User: I want to learn what makes a nanobody (VHH) better against one target, a DinB-like domain-containing protein.
The target, possibly one domain of a longer protein: MTDTAPRTPADAVTAMVDHVLTLAATWPNWDGKLAHVDDRVYTPHKAIRRVADHLIDHLAELEARLAGEEPRPDHWHASTVTTEADLAPFTPQDFDEARSRLTRLARIWANRLDALSDDQLDDSPGEGWSFRELAHHLEGSTYYADAVGDLS
The starting nanobody: QVQLVESGGGVVQPGRSLRLSCAASGSTSGLILMGWYRQAPGKQRELVASIIVSKGTTNYADSVKGRFTISRDNSKNTMYLQMNSLKPEDTAVYYCYAFAVDTDPGGRPREGDYWGQGTQVTVSS

Co-folded model of the target and the binder:
């Protein structure tokens, strides 16, 4: 049963990670077939890596802005590329590691977002996203897990 | 641009062996995965076996584990599928597959799937 109230920014990030981990729990069943979506290739390992990269890089952006500093641009050209590590089997140990890492990142995000007032969340930097918009952007990271899908 | 050429298909009796070969040519420096797929009449194409190019890590469909062996000769850019204890259910067109990651001169990454023409394997009495 879904809550009809709007999600807070913290809940949006938490819900994204919960969705990713629900799917990832099935990925030890992965047979090695590459998932082709929108002219891109995904695997269980790649999906986890892409989600984690988004959480990490945007956290760096958030922390720089809160410190009054200009965020440094990321250099994402390699992140979209499938690596040999992405092609490896996805084991129960890989799932345990992914769950630990993503859960801790989601908690960091939730704590930071919950500490901000509505004015701070909605403050626009001009050419970028407000923090509320950034949380919504992160919510879209379910795309990477959905590309691999439910493998039960 | 990678070109894949299979060989080694044929008609054999159950219990016999065949060895498929796939030679890769062209821009092969970006290859990171090679494999074999098969498609029986009226069925979807399925992964049979794959090998990660640099590490040699292999993966097999459950239906062929213990009977089929994938290997690769790095010096010749040639992949093999040794198919032992063949069964009628192994009858299919077998396709060589490769996945490559290249960087164009402008620095943009490109991923590509490459398929061979297929070779028929028929296992019947």
């Amino acid at each position: 049963m879904t809550d009809t109230a709007p999600r807070t920014p913290a809940d949006a990030v938490t819900a994204m990670v919960d969705h990713v981990l629900t799917l990832a729990a099935t990925w030890p069943n992965w047979d090695g077939k590459l998932a082709h979506v929108d002219d891109r290739v995904y695997t269980p390992h790649k999906a986890i890596r892409r989600v984690a990269d988004h959480l990490i890089d945007h956290l760096a952006e958030l922390e720089a802005r809160l410190a009054g500093e200009e965020p440094r641009p990321d250099h994402w050209h390699a992140s979209t590329v499938t690596t040999e590590a992405d092609l490896a089997p996805f084991t129960p140990q890989d799932f345990d590691e992914a769950r630990s890492r993503l859960t801790r990142l989601a908690r960091i995000w939730a704590n930071r977002l919950d500490a901000l007032s509505d004015d701070q969340l909605d403050d626009s930097p001009g050419e970028g996203w407000s923090f509320r918009e950034l949380a919504h952007h992160l919510e879209g990271s379910t795309y990477y897990a959905d590309a691999v899908g439910d493998l039960s | 641009q990678v070109q894949l050429v299979e060989s080694g298909g044929g008609v054999v009796q159950p219990g016999r062996s065949l060895r498929l070969s796939c030679a890769a040519s062209g821009s092969t420096s970006g290859l990171i995965l090679m494999g074999w797929y098969r498609q029986a009449p009226g069925k979807q194409r399925e992964l049979v076996a794959s090998i990660i190019v640099s590490k040699g890590t292999t993966n097999y469909a459950d239906s062929v584990k213990g009977r089929f062996t994938i290997s690769r000769d790095n010096s010749k850019n040639t992949m093999y599928l040794q198919m032992n204890s063949l069964k009628p259910e192994d009858t299919a067109v077998y396709y060589c597959y490769a996945f490559a990651v290249d960087t164009d001169p402008g620095g943009r990454p490109r991923e590509g799937d490459y398929w061979g023409q297929g070779t028929q394997v028929t296992v019947s009495s």
What is the target, and where does the nanobody sit?

Expert: DinB-like domains are generally built around a bundle of helices. The site here combines helix residues (K46, A78, T80, E84, L87), strand residues (H36, R40, V41) and loop residues (D31 to L34, D39, H75, H77, V81 to T83). It offers greasy patches at L34, V41, V81 and L87, a positive charge at K46 and a negative one at E84. All structures and binding results discussed here are computed; none has been measured in a laboratory.

In the starting model, the nanobody's I32 (CDR1) and I52 (CDR2) pack against target E84 and L87. From CDR3, F99 covers L34, V41 and T82, while E111 pairs with K46 and D113 with H36. This design is the first reference.

User: Start in CDR3, with Y97W+V101I+E111D. Y97 lightly contacts target L34 and H36, and V101 packs on V81. What happens?

Expert: The combination is predicted to be strongly deleterious, so the reference stays. E111 makes a salt bridge with K46 and hydrogen bonds to T82, through both its side chain and its backbone. The triple variant has no reliable modelled placement, so its new contacts can't be read. Aspartate keeps the charge but is shorter, which may weaken that network; the two larger hydrophobic groups could also contribute, and nothing here separates them.

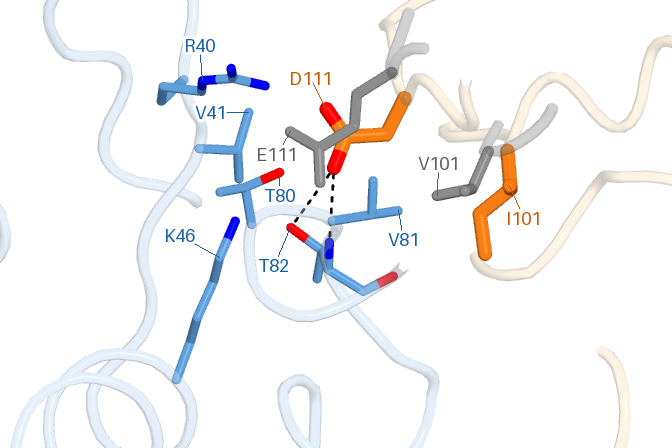
Close-up of E111D and V101I, with old side chains in gray, new ones in orange and target residues including V41, K46, V81 and T82 in blue. Only one of the repeated predictions is pictured each time, with dashes for its possible hydrogen bonds; a bond that most other predictions lack is treated as absent in the text.

User: Now I32L+N59V. I32 is in CDR1, and N59 is in CDR2, where its side chain hydrogen-bonds to the backbone of target D31. Does the pair help?

Expert: Yes, the pair is predicted to be beneficial, and both substitutions carry forward into the new reference. L32 still packs on L87 but now meets T83 rather than E84. V59 gives up the hydrogen bond and only lightly contacts D31 and P89. Perhaps leucine's shape suits the L87 patch, but the two changes come together, so neither can claim the gain.

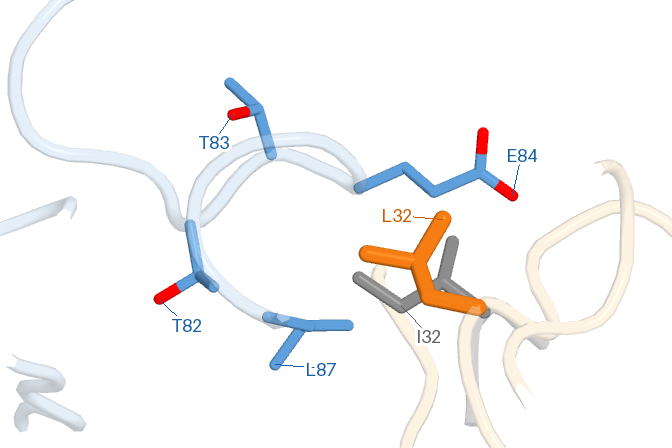
Close-up of I32L beside target T83, E84 and L87.

User: What about F99S+D113N? Both sit in CDR3: F99 packs on target L34, V41 and T82, and D113 hydrogen-bonds to H36 and packs on it.

Expert: This design is far less likely to bind, by the model, and the reference is unchanged. No trustworthy pose emerges, so the fate of the contacts is unknown. Serine is small and polar, a poor replacement for an aromatic ring on a greasy patch, which may explain much of the loss. Asparagine also removes a negative charge beside H36, and its share remains unresolved.

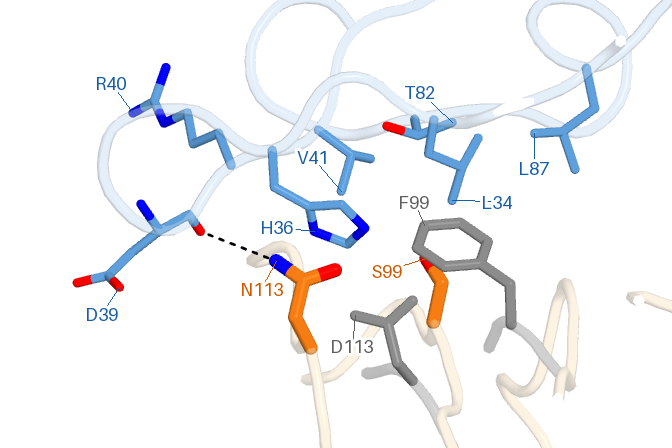
Close-up of F99S and D113N near target L34, H36, V41 and T82.

User: Take Y97L by itself. In the reference, Y97 makes only a light contact with target L34. Does it matter?

Expert: It matters a great deal: affinity is expected to fall sharply, and Y97 stays. L97 has no lasting contact with the target, and T57 in CDR2 also loses its packing on P89. Leucine lacks tyrosine's aromatic ring and hydroxyl, so one or both may be needed here. Still, so light an original contact doesn't fully account for so large a drop.

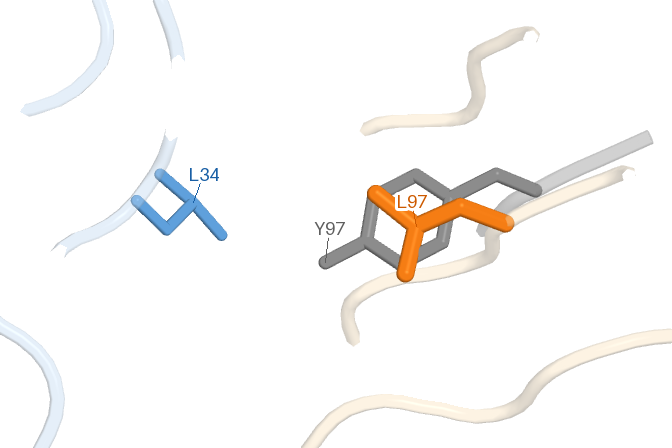
Close-up of Y97L near target L34.

User: Next is V59G+E111R. V59 lightly contacts target D31 and P89, while E111 pairs with K46 and hydrogen-bonds to T82 and to the backbones of V41 and T82.

Expert: The modelled interaction becomes much weaker, and neither substitution is kept. The variant's placement is too uncertain to yield contacts. At 111, the swap puts a positive charge where a negative one faced K46, so repulsion is a likely contributor. Glycine also strips away the side chain at 59, and its effect can't be separated.

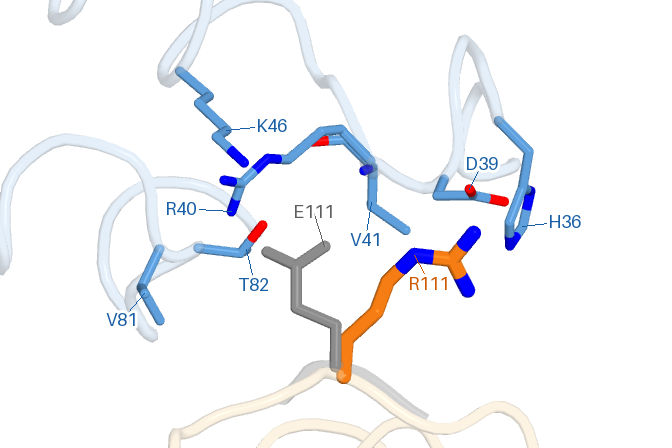
Close-up of E111R laid onto the earlier design's pose, near target V41, K46 and T82.

User: Back in CDR1, L32F puts an aromatic ring where leucine packs on target T83 and L87. How does it do?

Expert: It is predicted to be strongly deleterious on its own, so L32 remains. The model can't place the variant confidently, leaving no new contacts to compare. Phenylalanine is also hydrophobic, so greasiness alone doesn't seem to be enough; its bulkier, flat ring may fit poorly where leucine fits.

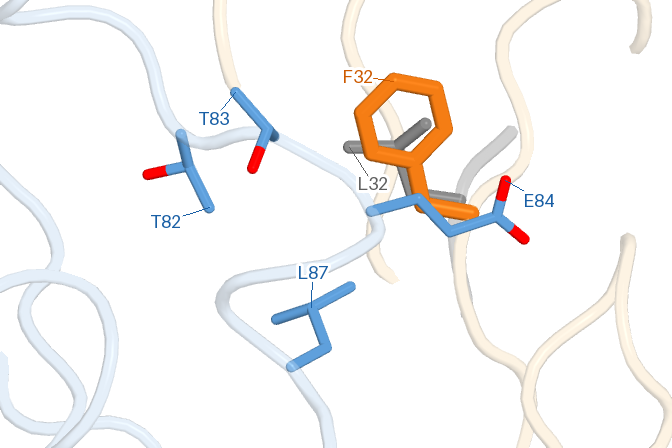
Close-up of L32F near target T83, E84 and L87.

User: And L32S, going small and polar at the same position?

Expert: Again, a large loss in affinity is expected, and the reference keeps L32. S32 only grazes E84 and L87, and V101 in CDR3 loses its packing on V81. The likely reason is that serine offers too little hydrophobic surface for L87.

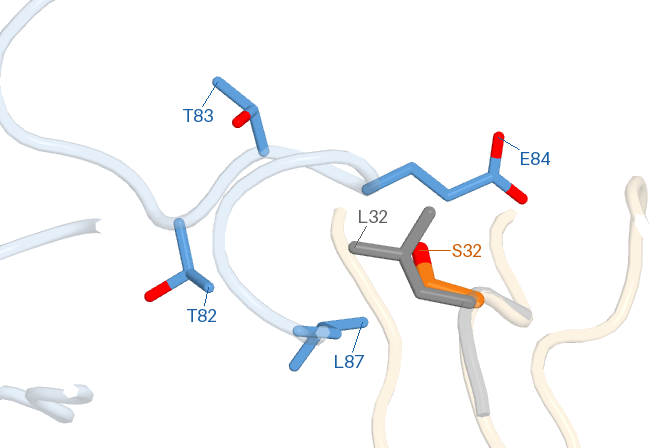
Close-up of L32S near target T83, E84 and L87.

User: Turn to CDR2 with I52L. I52 packs on target E84 and L87, and leucine has the same number of carbons in a different arrangement.

Expert: This single substitution is predicted to be beneficial, so L52 joins the reference. It keeps E84 and L87 and adds packing on A88. Nearby, the backbones of V53 and K55 gain hydrogen bonds to E84, while the side chain of S54 loses its own. Leucine's different branching may let it reach more of the hydrophobic surface.

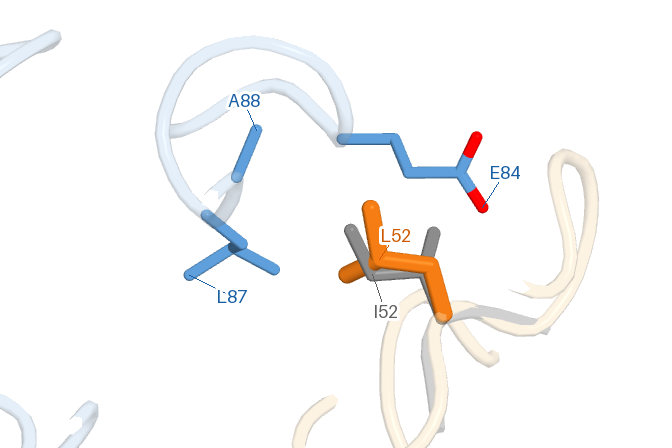
Close-up of I52L near target E84, L87 and A88.

User: Now L32Y+E111K. L32 packs on target T83, E84 and L87, and E111 holds K46 and T82.

Expert: The pair is much less likely to bind, by the model, and is set aside. No dependable pose is available for it. Lysine at 111 would face K46 with a like charge, a plausible cause of trouble, but tyrosine also brings a larger, more polar side chain to 32. The design doesn't say which costs more.

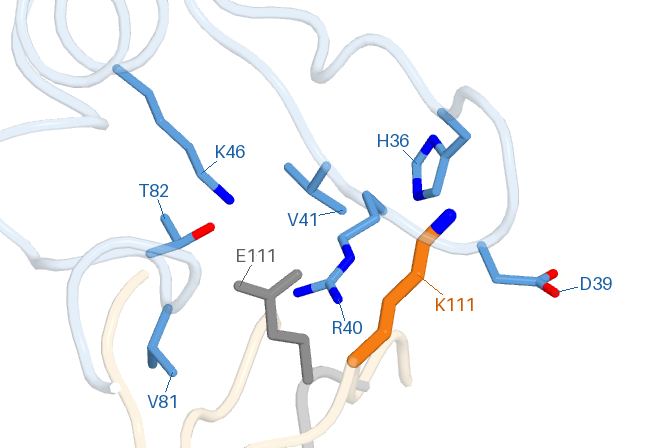
Close-up of E111K laid onto the earlier design's pose, near target V41, K46 and T82.

User: Then E111F alone, which swaps the charge for a hydrophobic ring?

Expert: It is expected to reduce affinity severely, and E111 is retained. With nothing else altered, the loss belongs to this position. The new contacts can't be read with confidence, but phenylalanine can't form a salt bridge with K46 or supply side-chain hydrogen bonds to T82, which probably explains the result.

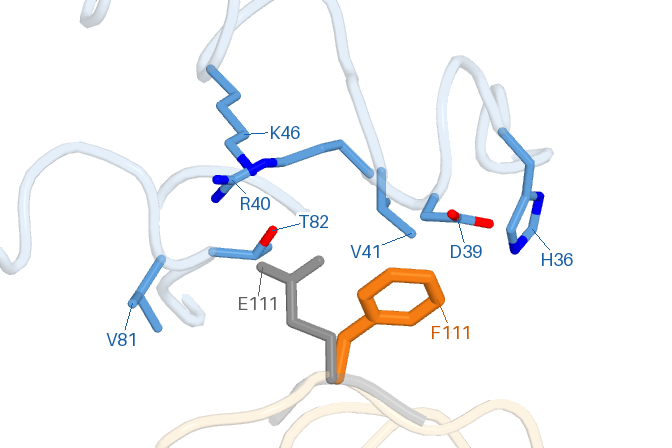
Close-up of E111F laid onto the earlier design's pose, near target V41, K46 and T82.

User: Consider L52I+P109V+D113Q. L52 packs on target E84, L87 and A88, P109 on V81, and D113 on H36, with a hydrogen bond as well.

Expert: Together they are predicted to be strongly deleterious, so the reference holds. I52 loses A88, V109 still packs on V81, and Q113 touches H36 without the hydrogen bond. L32 also loses T83, and the backbones of V53 and K55 lose their bonds to E84, although S54's side chain regains one. The lost polar contacts may contribute, but the blame can't be divided among the three.

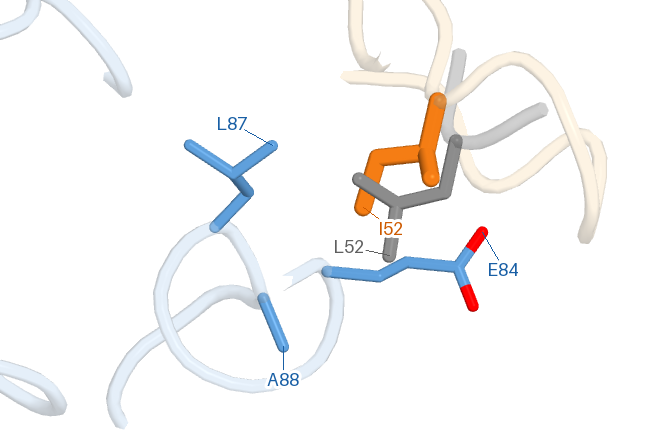
Close-up of L52I near target E84, L87 and A88.

User: What of L33F+D113Y? L33, in CDR1, packs on target L87, and D113 works on H36.

Expert: The modelled interaction weakens greatly, and both original residues stay. The pose isn't reliable enough to show what replaces the old contacts. Both substitutions introduce bulky aromatic rings, and tyrosine also removes the charge next to H36. Crowding is a reasonable suspicion, though neither change is tested alone.

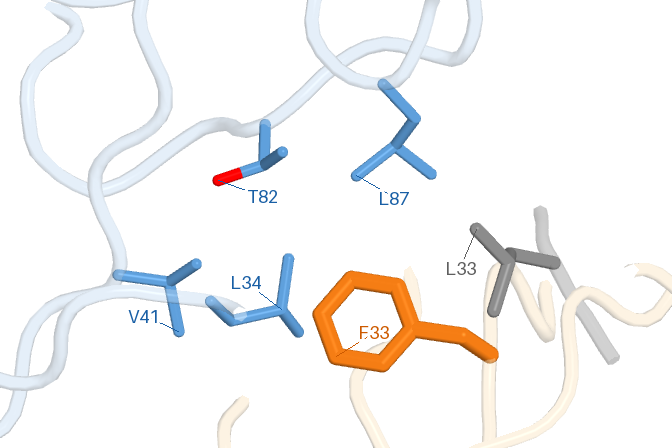
Close-up of L33F near target L34, V41 and L87.

User: K55L, in CDR2, removes a positive charge. K55's backbone hydrogen-bonds to target E84. What follows?

Expert: The substitution is predicted to be essentially neutral, and the reference keeps K55. The bond to E84 survives, as a backbone bond can when the side chain changes. L55 also packs on E84, but a greasy side chain against a charged residue probably adds little.

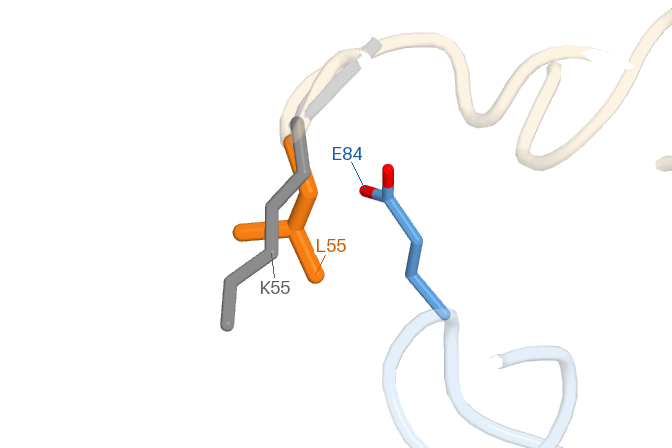
Close-up of K55L near target E84.

User: And P109V by itself, at the CDR3 position that packs on target V81?

Expert: No meaningful change in affinity is expected, so P109 stays. V109 packs on V81 just as proline does. Elsewhere, E111 gains packing on T82 while framework residue L47 loses its contact with K33. Both side chains are compact and nonpolar, which likely makes them interchangeable here.

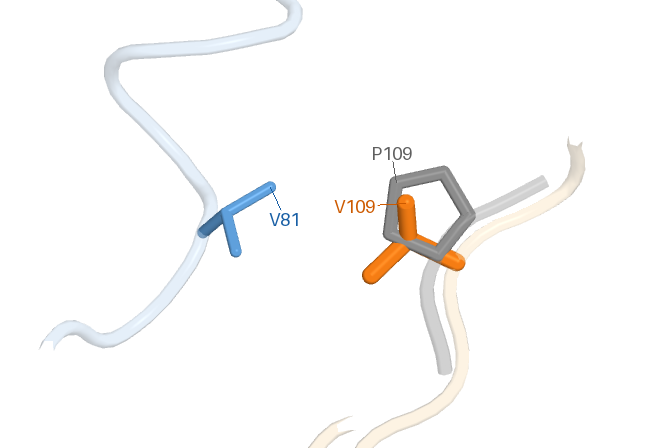
Close-up of P109V near target V81.

User: Next, S54H+E111F+D113V. S54's backbone hydrogen-bonds to target E84, and the two CDR3 residues contact K46, T82 and H36.

Expert: This design is far less likely to bind, by the model, and none of it is carried forward. H54 keeps the backbone bond and adds packing on E84. F111 packs on V41 but loses K46 and T82, while V113 merely brushes H36. L47 and P109 also lose their packing on K33 and V81. The loss of polar partners fits the drop, as E111F alone is already harmful; the other two shares are unknown.

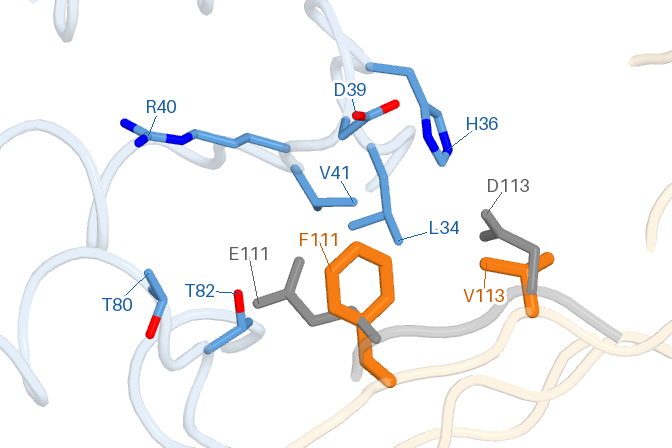
Close-up of E111F and D113V near target H36, V41 and T82.

User: T28I+L33F pairs two CDR1 changes. T28 has no lasting target contact, and L33 packs on target L87.

Expert: The pair is predicted to be strongly deleterious, and the reference is unchanged. Yet I28 still has no steady contact, F33 still packs on L87, and Y97 even gains packing on L34. The visible contacts don't explain the loss, nor do they show which substitution causes it.

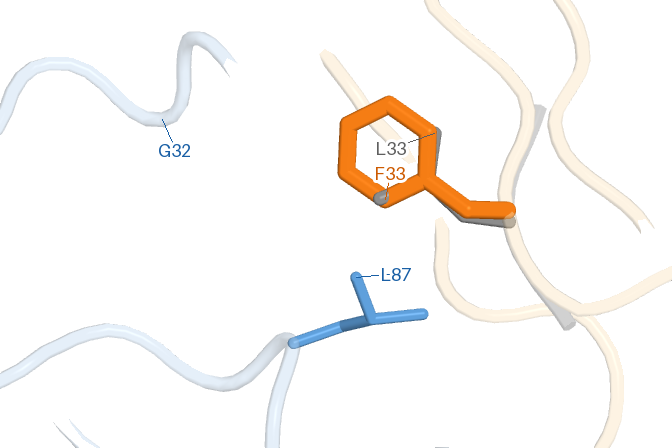
Close-up of L33F near target G32 and L87.

User: Try L52I+F99L+D113Q. F99 packs on target L34, V41, T82 and L87, and the other two changes have appeared together before, alongside P109V.

Expert: This combination is predicted to be beneficial, and all three substitutions enter the reference. The nanobody shifts on the target. L99 keeps V41 and T82, and Q113 hydrogen-bonds to H36 and the backbone of D39 while packing on V41. I52 now packs only on L87. L32 moves from T83 and L87 to T82, L33 packs on L34, and Y37 gains a hydrogen bond to H36, while L47 loses G32. The smaller L99 may make room for this arrangement, but the gain belongs to the set.

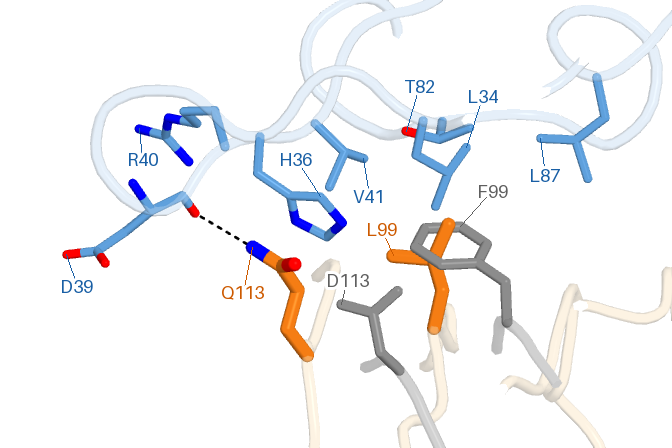
Close-up of F99L and D113Q near target L34, H36, V41 and T82.

User: Which design is best overall, and how does it compare with the start?

Expert: The best is this latest reference, predicted to be far better than the starting design. It carries I32L, N59V, F99L and D113Q; position 52 is back to its original isoleucine.
The final nanobody: QVQLVESGGGVVQPGRSLRLSCAASGSTSGLLLMGWYRQAPGKQRELVASIIVSKGTTVYADSVKGRFTISRDNSKNTMYLQMNSLKPEDTAVYYCYALAVDTDPGGRPREGQYWGQGTQVTVSS

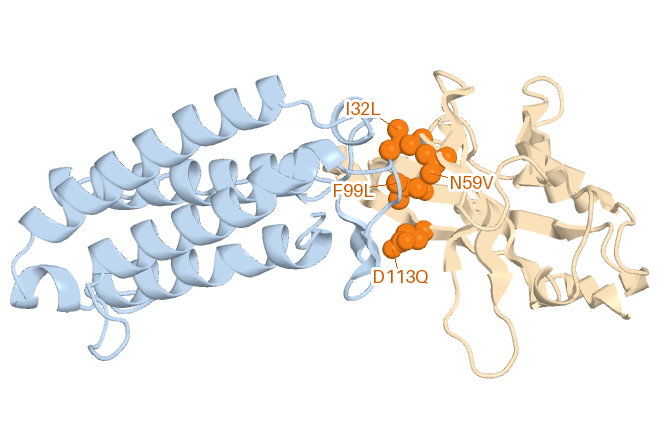
The whole final complex, with the target in pale blue, the nanobody in pale orange and the side chains that differ from the start as orange spheres.

User: So what does this target want from a binder?

Expert: The predictions most clearly favor glutamate at 111, where it can pair with K46 and hydrogen-bond to T82. Phenylalanine fails there alone, and aspartate, arginine and lysine all appear in failing combinations. Avoid losing or reversing that charge.

They also favor leucine at 32, since phenylalanine and serine each fail alone, and tyrosine at 97, where leucine fails alone. At 52, isoleucine or leucine can serve against L87, depending on the surrounding residues. At 99, a hydrophobic side chain suits V41 and T82; serine appears only in a failing pair.

The H36 corner favors a polar partner at 113, but context matters: glutamine appears in one losing set and one winning set. Asparagine, tyrosine and valine appear only in losing combinations. Leucine at 33 looks safer than phenylalanine, though that swap is never isolated.

There is some freedom too. Position 109 accepts proline or valine against V81, and 55 tolerates lysine or leucine. Overall, the predictions favor well-fitted aliphatic side chains on the greasy patches, a negative charge facing K46, and caution with added bulk.